# Editing an antibody Fv against ClpS

The target is the ATP-dependent Clp protease adapter protein ClpS from unclassified Planctomycetota.

Target sequence: MPGTIVLDEPETVDEERLAPLWKVICHDDPITTMEFVVDMLTKIFRQPMPRAMELMLRVHMQGSAVIGLWPESVARKKVNRAHAMARAQLFPLTLSLEKDE

Starting Fv, with heavy chain (HC) and light chain (LC) each numbered sequentially: VH: QVQLQESGPGLVKPSQTLSLTCSFSGFSLTDSRYALGWIRQPSGKGLEWLAHIRSDDNTYYNPSLKSRLTISKDTSKNQVSLKITSVTAADTAVYFCARLDVRLAGIEDWGQGTLVTVSS VL: DIQMTQSTSSLSASVGDRVTITCRASQDIRYTLSWYQQKPGKAVKLLIYYTQLLQSGVPSRFSGSGSGTDYTLTISSLQQEDFATYFCLQYRDNLFTFGQGTKLEIK

A model of the two together, with the target as the first chain:
């Protein structure tokens, strides 16, 4: 027997609760349609229609908007899906991630 | 400055094909931000959208008229054309050329319109 | 097939009045609504796009609101130059439908 004792240093549920959240930021561009932005926010980010409209207007008026906060792996997955949805329609829509510190 | 100028026959006989041309300047229809389209207004009545064409050649037609409409563009001449087949008196109207902002979905610029009368 | 209804075909008002014009869609148009002003002898003018966004060069007395099937254009203090016919346009999914128009006349 290799005599190896696996010391399991548990990653507790409390460590997951302490993991930093990441902002997902939607950026304006001169090509992506307003209707597409609203559709993406409802489908990918599950935003209610009034909130999706508010966020889209903020992107248009201010150049960008924070959609929300998620754990890093979830945030990256949502961003990748949003980019795939946009690129399927040849839109350059860009979302970015920023650690919430 | 954006300019849109409609050109049409003025008078067309029933059952014939109506051909309209919009000559434009101040922007390029190779720019994916823009589309050009046609809207008409019979005397004393409301506005009716007919068709529009985007820079990528995607076309959109009013479903109630689609079988009679053909929109096309010639980017080298800065022109967009509309054909309406089998015209009747119901096609008598002022015809407007218009530029759409695809991103904002607003019809930002309208021509002054050209009257077409369908009469025997 | 989305139908647009402007139930008021004609409206009389005086300079300084607050005027409200409404459009109703036959189904949810998800804010895809714009407003236009038409005067005899003038090019049609875009006022409001995407329900509430003011087009460049349009006076701030014009505003838009609404959601779902019900949309409103408001002129907060009517001016002499505002007597015209007003149309709404829905454009959900690149299929366009105008309302019938509302003529705003001097009282």
């Amino acid at each position: 027997m290799p005599g190896t004792i696996v010391l399991d240093e548990p990653e507790t549920v409390d460590e997951e609760r302490l993991a930093p959240l990441w902002k997902v930021i939607c950026h304006d561009d001169p090509i992506t349609t307003m209707e597409f932005v609203v559709d993406m926010l409802t489908k990918i980010f599950r935003q209610p229609m009034p909130r999706a409209m508010e966020l889209m207007l903020r992107v248009h008026m201010q150049g960008s908007a924070v959609i929300g906060l998620w754990p890093e792996s979830v945030a990256r997955k949502k961003v990748n899906r949003a980019h795939a949805m946009a690129r399927a329609q040849l839109f350059p829509l860009t979302l970015s991630l920023e650690k919430d510190e | 400055q954006v300019q849109l100028q409609e050109s049409g026959p003025g008078l067309v006989k029933p059952s014939q094909t109506l051909s309209l041309t919009c000559s434009f300047s101040g922007f390029s229809l190779t720019d994916s931000r823009y589309a050009l389209g046609w809207i008409r207004q019979p005397s004393g009545k409301g506005l009716e959208w007919l068709a529009h064409i985007r820079s990528d050649d995607n076309t959109y037609y009013n479903p109630s008229l689609k079988s009679r409409l053909t929109i096309s563009k010639d980017t080298s001449k800065n022109q967009v054309s509309l054909k309406i087949t089998s015209v009747t008196a119901a096609d008598t109207a002022v015809y407007f050329c218009a530029r759409l902002d695809v991103r904002l979905a607003g019809i930002e610029d309208w021509g002054q319109g050209t009257l077409v009368t369908v009469s025997s | 097939d989305i139908q647009m209804t402007q139930s008021t075909s004609s409206l009389s008002a005086s300079v300084g009045d607050r005027v409200t014009i409404t459009c109703r869609a036959s189904q949810d148009i998800r804010y895809t609504l714009s407003w236009y002003q038409q005067k005899p002898g003038k090019a049609v003018k875009l006022l409001i796009y995407y329900t509430q966004l003011l087009q460049s060069g349009v006076p701030s007395r014009f505003s838009g609101s609404g959601s779902g099937t019900d949309y409103t254009l408001t002129i907060s203090s009517l001016q002499q130059e505002d007597f015209a016919t007003y149309f709404c346009l829905q454009y959900r999914d690149n299929l366009f439908t105008f309302g019938q128009g509302t003529k705003l006349e001097i009282k």

Every structure and binding outcome below comes from computation, and none has been measured.

## LC Y31H

The Y31H edit in CDR-L1 gives a poorer predicted binder than the starting design, which serves as the first template. LC Tyr31 rests against the target's Met49 and Met53. Histidine reaches both, but its smaller, more polar ring probably suits these greasy side chains less well.

Next door, LC Arg30 trades its salt bridge with target Asp39 for one with Glu35 and leaves Met49. HC Arg103 gains a hydrogen bond to target His60 but loses its backbone bond to Met34. The template keeps its tyrosine.

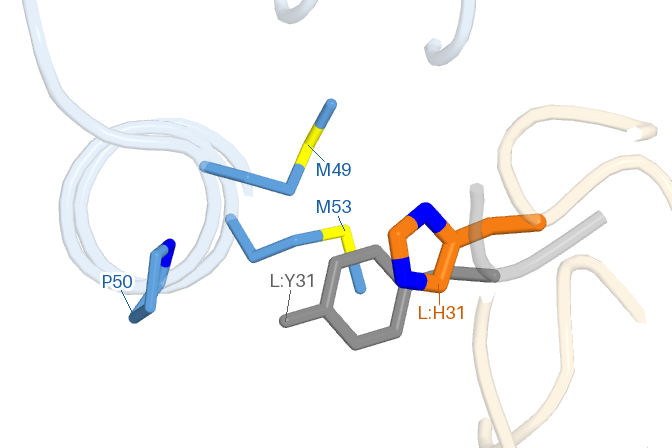
LC Y31H is shown with the old side chain in gray, the new one in orange, and target Met49, Pro50 and Met53 in blue. In every panel, a dashed line is a polar contact in that particular model; the description keeps to bonds found in a majority of the models.

## LC L53F

With L53F in CDR-L2, predicted binding is reduced. LC Leu53 touches the target's Met34 and Leu57, and phenylalanine extends that patch to Met53 and Met56. HC Arg103 and HC Leu104 also pick up contacts with target His60.

However, LC Arg30 comes off target Met49, and LC Asp93 moves away from target Glu35, losing both a backbone hydrogen bond and a like-charge encounter. The bulky ring may shift how the Fv sits, so touching more residues need not mean a better fit. Leucine stays.

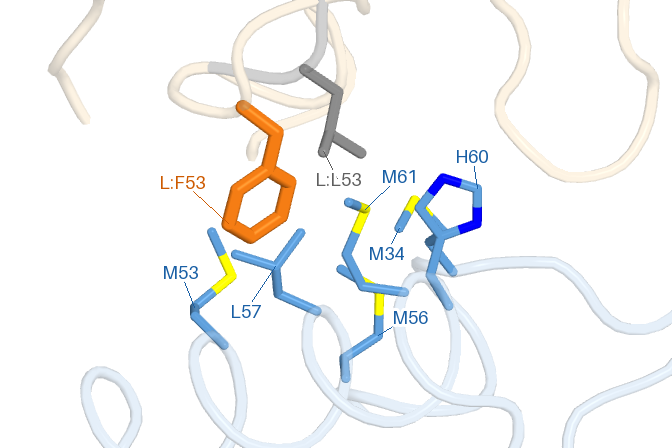
LC L53F is shown among target Met34, Met53, Met56, Leu57, His60 and Met61.

## LC Y49Q

Y49Q, in the framework just before CDR-L2, is predicted to be deleterious. LC Tyr49 lies against the target's Met34, whereas glutamine makes no consistent contact. A new hydrogen bond from HC Arg103 to the backbone of target Thr32 does not make up the difference. A flexible amide is probably a weak substitute for an aromatic face beside methionine, and the edit is dropped.

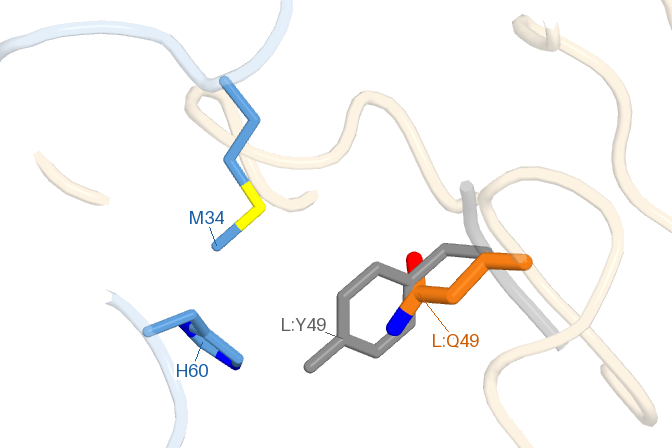
LC Y49Q is shown near target Met34 and His60.

## HC R103M

The R103M variant, edited in CDR-H3, is a far poorer predicted binder. In the template, HC Arg103 forms a salt bridge with the target's Asp28, donates a hydrogen bond to the backbone of Asp29 and leans on Pro30 and Ile31. Its own backbone bonds to that of target Met34.

With methionine, the complex can no longer be placed reliably, so its contacts cannot be read. Methionine is long but has neither a charge nor a side-chain hydrogen-bond donor, which suggests that a positive group at this acidic loop anchors the Fv. The template is unchanged.

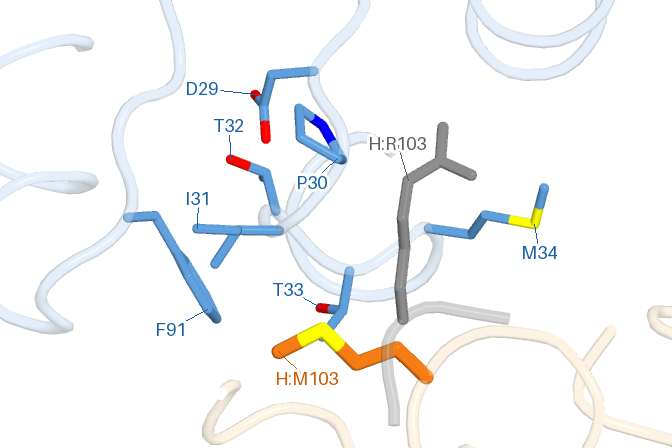
HC R103M, overlaid on the template's pose, is shown with target Asp29 through Met34 and Phe91.

## LC T32S

Predicted binding is reduced by T32S in CDR-L1. LC Thr32 sits against the target's Glu35, which serine only grazes. Both residues carry a hydroxyl, so the likely cost is the missing methyl group and the close fit it provides. Threonine is retained.

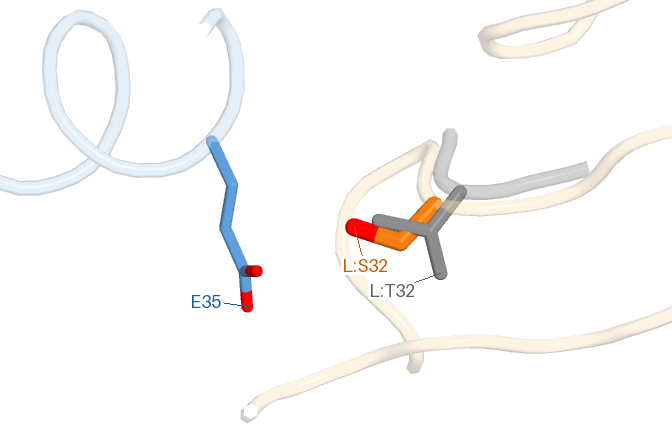
LC T32S is shown beside target Glu35.

## HC S32R

S32R in CDR-H1 yields a better predicted binder. HC Ser32 hardly reaches the target's Ile31. Arginine lies against both Ile31 and Leu90 and makes a hydrogen bond to the Leu90 backbone.

No salt bridge is involved. The benefit seems to come from reach, with a long side chain offering nonpolar surface to hydrophobic residues and a donor to an exposed backbone. This variant becomes the template.

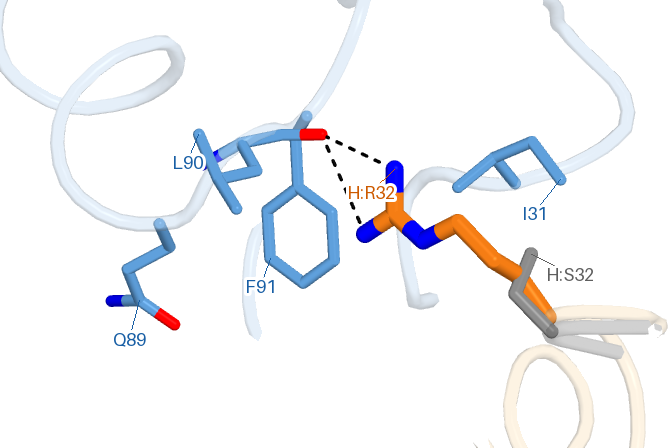
HC S32R is shown with target Ile31, Gln89, Leu90 and Phe91.

## LC Y50M

The CDR-L2 edit Y50M is predicted to be neutral. LC Tyr50 covers the target's Met34, Glu35, Val38, Met53 and Met56. Methionine gives up Glu35 and Val38 but holds on to the target methionines, suggesting that hydrophobic contact with that cluster matters more here than the ring or its hydroxyl. With nothing gained, the template keeps tyrosine.

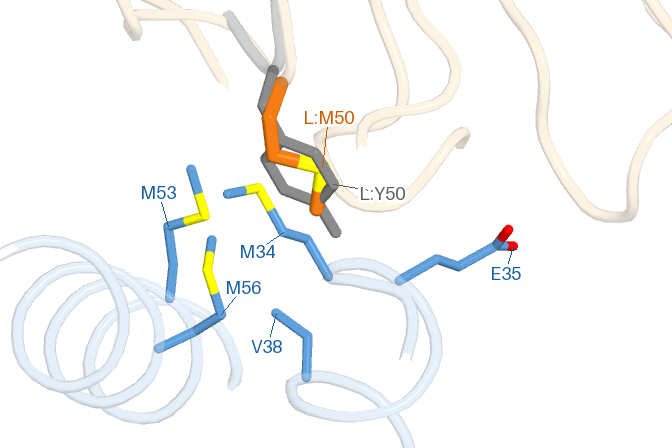
LC Y50M is shown against target Met34, Glu35, Val38, Met53 and Met56.

## LC R30M

R30M in CDR-L1 is far inferior by the computed score. In the current template, LC Arg30 makes a salt bridge with the target's Asp39, a hydrogen bond to Thr42 and a packing contact with Met49. Methionine preserves only the last of these, and LC Asp93 also loses its backbone hydrogen bond to target Glu35.

Because the nonpolar contact survives, the large drop points to the charged, hydrogen-bonding end of arginine as the valuable part. The edit is discarded.

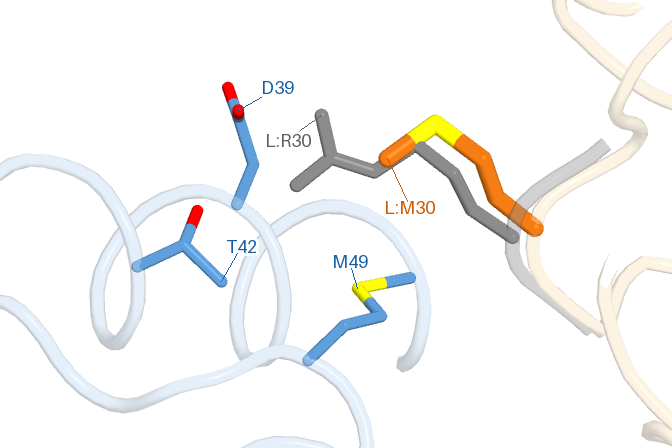
LC R30M is shown with target Asp39, Thr42 and Met49.

## LC Y31W

With Y31W in CDR-L1, predicted binding is sharply reduced. Tryptophan meets the target's Met49 and Met53 just as tyrosine does, so the differences lie elsewhere. LC Tyr50 loses target Glu35 and Val38, and HC Arg103 loses its backbone bond to target Met34, while LC Tyr49 gains a hydrogen bond to target His60.

The larger ring may displace its neighbors. Taken with Y31H, this suggests a site matched to tyrosine's size and shape, and tyrosine remains.

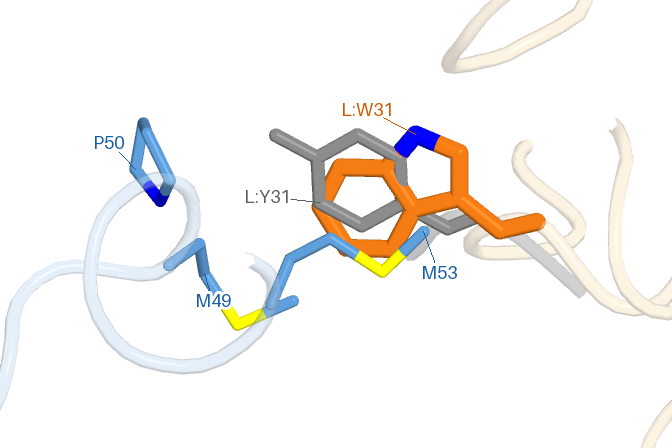
LC Y31W is shown beside target Met49, Pro50 and Met53.

## HC R103K

R103K in CDR-H3 is predicted to be beneficial. Lysine preserves arginine's salt bridge with the target's Asp28, its contact with Pro30 and its backbone bond to Met34. In this template arginine also bonds to target His60. Lysine bonds to the backbone of target Asp29 instead, and LC Tyr49 takes up a hydrogen bond to His60.

Set beside R103M, the result supports a need for positive charge, and the compact ammonium group may fit this loop better than a broad guanidinium. The template now carries HC S32R/R103K.

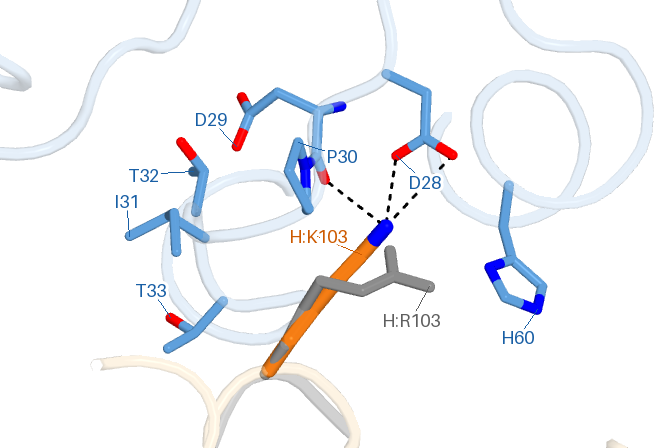
HC R103K is shown with target Asp28 through Thr33 and His60.

## LC R92K

Predicted binding is essentially unchanged by R92K in CDR-L3. Arginine and lysine both merely brush the target's Glu35, although HC Lys103 adds a hydrogen bond to the backbone of target Thr32. Exchanging one positive side chain for another probably matters little at so loose a contact. The edit is not adopted.

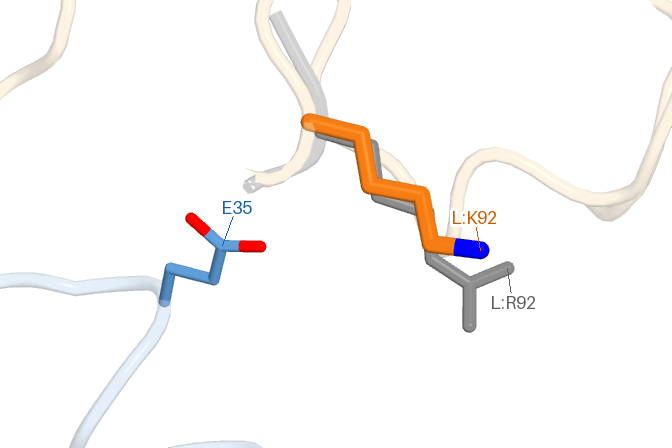
LC R92K is shown near target Glu35.

## LC D93N

The D93N variant, also in CDR-L3, is about level with the template as a predicted binder. LC Asp93 makes a backbone hydrogen bond to the target's Glu35 but brings a negative charge close to it. Asparagine keeps the bond and removes that repulsion, and LC Arg92 forms salt bridges with target Glu35 and Asp39.

These changes look favorable, and the contacts do not explain why no gain follows. Aspartate stays.

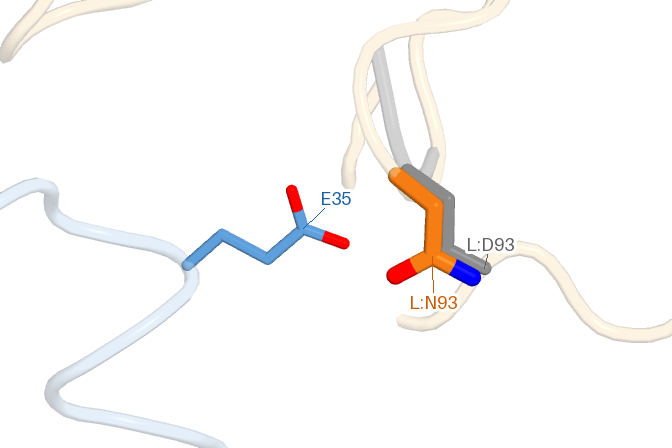
LC D93N is shown next to target Glu35.

## HC R33P

R33P in CDR-H1 is inferior by the computed score. HC Arg33 only skims the target's Pro30 and Ile31, and proline sits more closely against Ile31. But the adjacent HC Arg32 loses its contact with Ile31 and its hydrogen bond to the target's Leu90 backbone, and LC Tyr49 loses its bond to target His60.

Proline restricts the backbone and may bend the loop enough to undo what S32R provided. The edit is set aside.

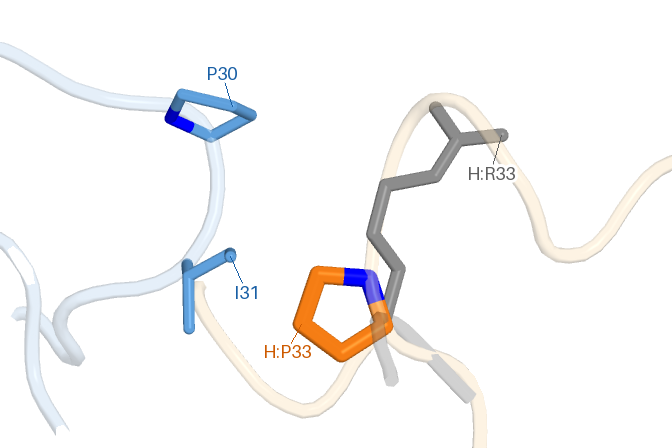
HC R33P is shown with target Pro30 and Ile31.

## HC G106V

G106V in CDR-H3 produces a better predicted binder. Neither glycine nor valine makes a lasting contact with the target. Elsewhere, LC Leu53 gains target Met61, LC Thr32 and LC Tyr50 come off target Glu35, and LC Tyr49 comes off target Met34.

These shifts do not account for the gain. One possibility is that valine, being less flexible than glycine, steadies the loop that presents HC Lys103. The edit joins the template.

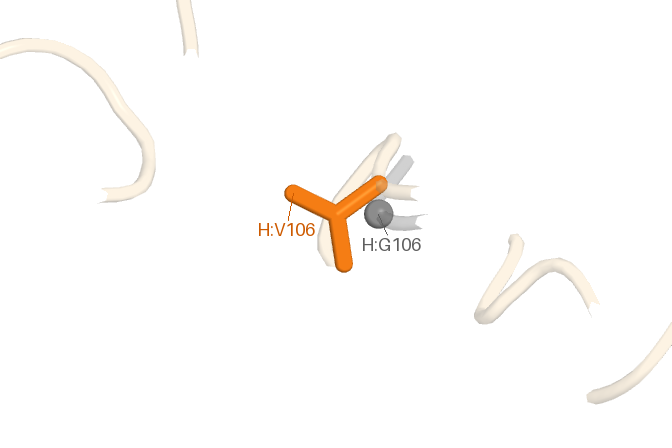
HC G106V is shown with no target residue near enough to be drawn.

## HC D31P

D31P in CDR-H1 is predicted to be neutral. HC Asp31 has only a glancing contact with the target's Ile31, and proline has no stable one. Unlike at HC position 33, proline causes no evident disturbance to other contacts, which may be why it is tolerated. The template keeps aspartate.

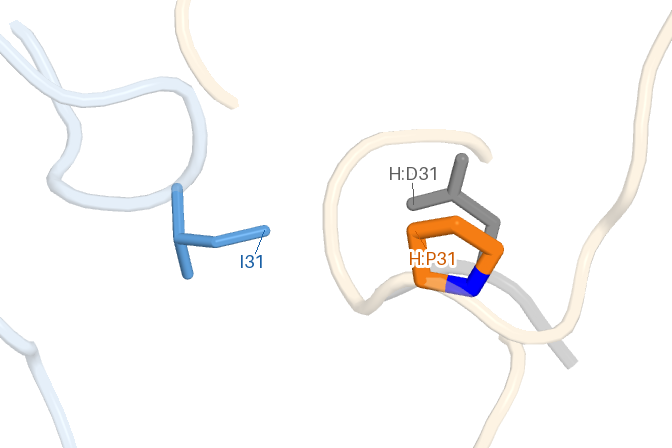
HC D31P is shown near target Ile31.

## The resulting design

The best design carries HC S32R/R103K/G106V with the original LC. It is a far better predicted binder than the starting Fv, and its interface is modelled with confidence.

Final sequence: VH: QVQLQESGPGLVKPSQTLSLTCSFSGFSLTDRRYALGWIRQPSGKGLEWLAHIRSDDNTYYNPSLKSRLTISKDTSKNQVSLKITSVTAADTAVYFCARLDVKLAVIEDWGQGTLVTVSS VL: DIQMTQSTSSLSASVGDRVTITCRASQDIRYTLSWYQQKPGKAVKLLIYYTQLLQSGVPSRFSGSGSGTDYTLTISSLQQEDFATYFCLQYRDNLFTFGQGTKLEIK

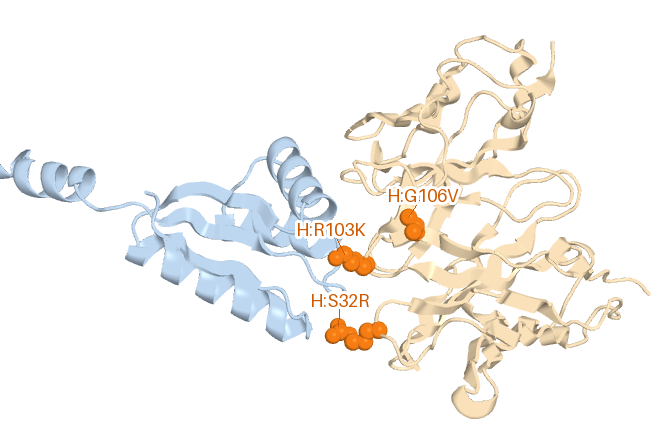
The whole final complex is shown with the target in pale blue, the Fv in pale orange and the edited side chains as orange spheres.

## What the predictions favor against ClpS

The predictions favor positive charges at HC 103, facing target Asp28, and at LC 30, facing target Asp39. Lysine is preferred at the first and arginine serves at the second, while methionine at either is very costly. At HC 32, a long donor such as arginine reaches target Ile31 and Leu90. Valine is favored over glycine at HC 106, apparently indirectly.

The target's methionine-rich helical surface calls for nonpolar or aromatic side chains of suitable size. These are tyrosine at LC 31 against Met49 and Met53, tyrosine or methionine at LC 50 against Met34, Met53 and Met56, and leucine at LC 53 against Leu57 and Met61. Tyrosine is also favored at LC 49, where it ends up bonded to target His60. HC Leu104 covers target Met34 but was never varied.

The predictions argue against enlarging the side chains at LC 31 or LC 53, and against histidine at LC 31, glutamine at LC 49, serine at LC 32 and proline at HC 33. The edits tried at HC 31, LC 92 and LC 93 make little predicted difference.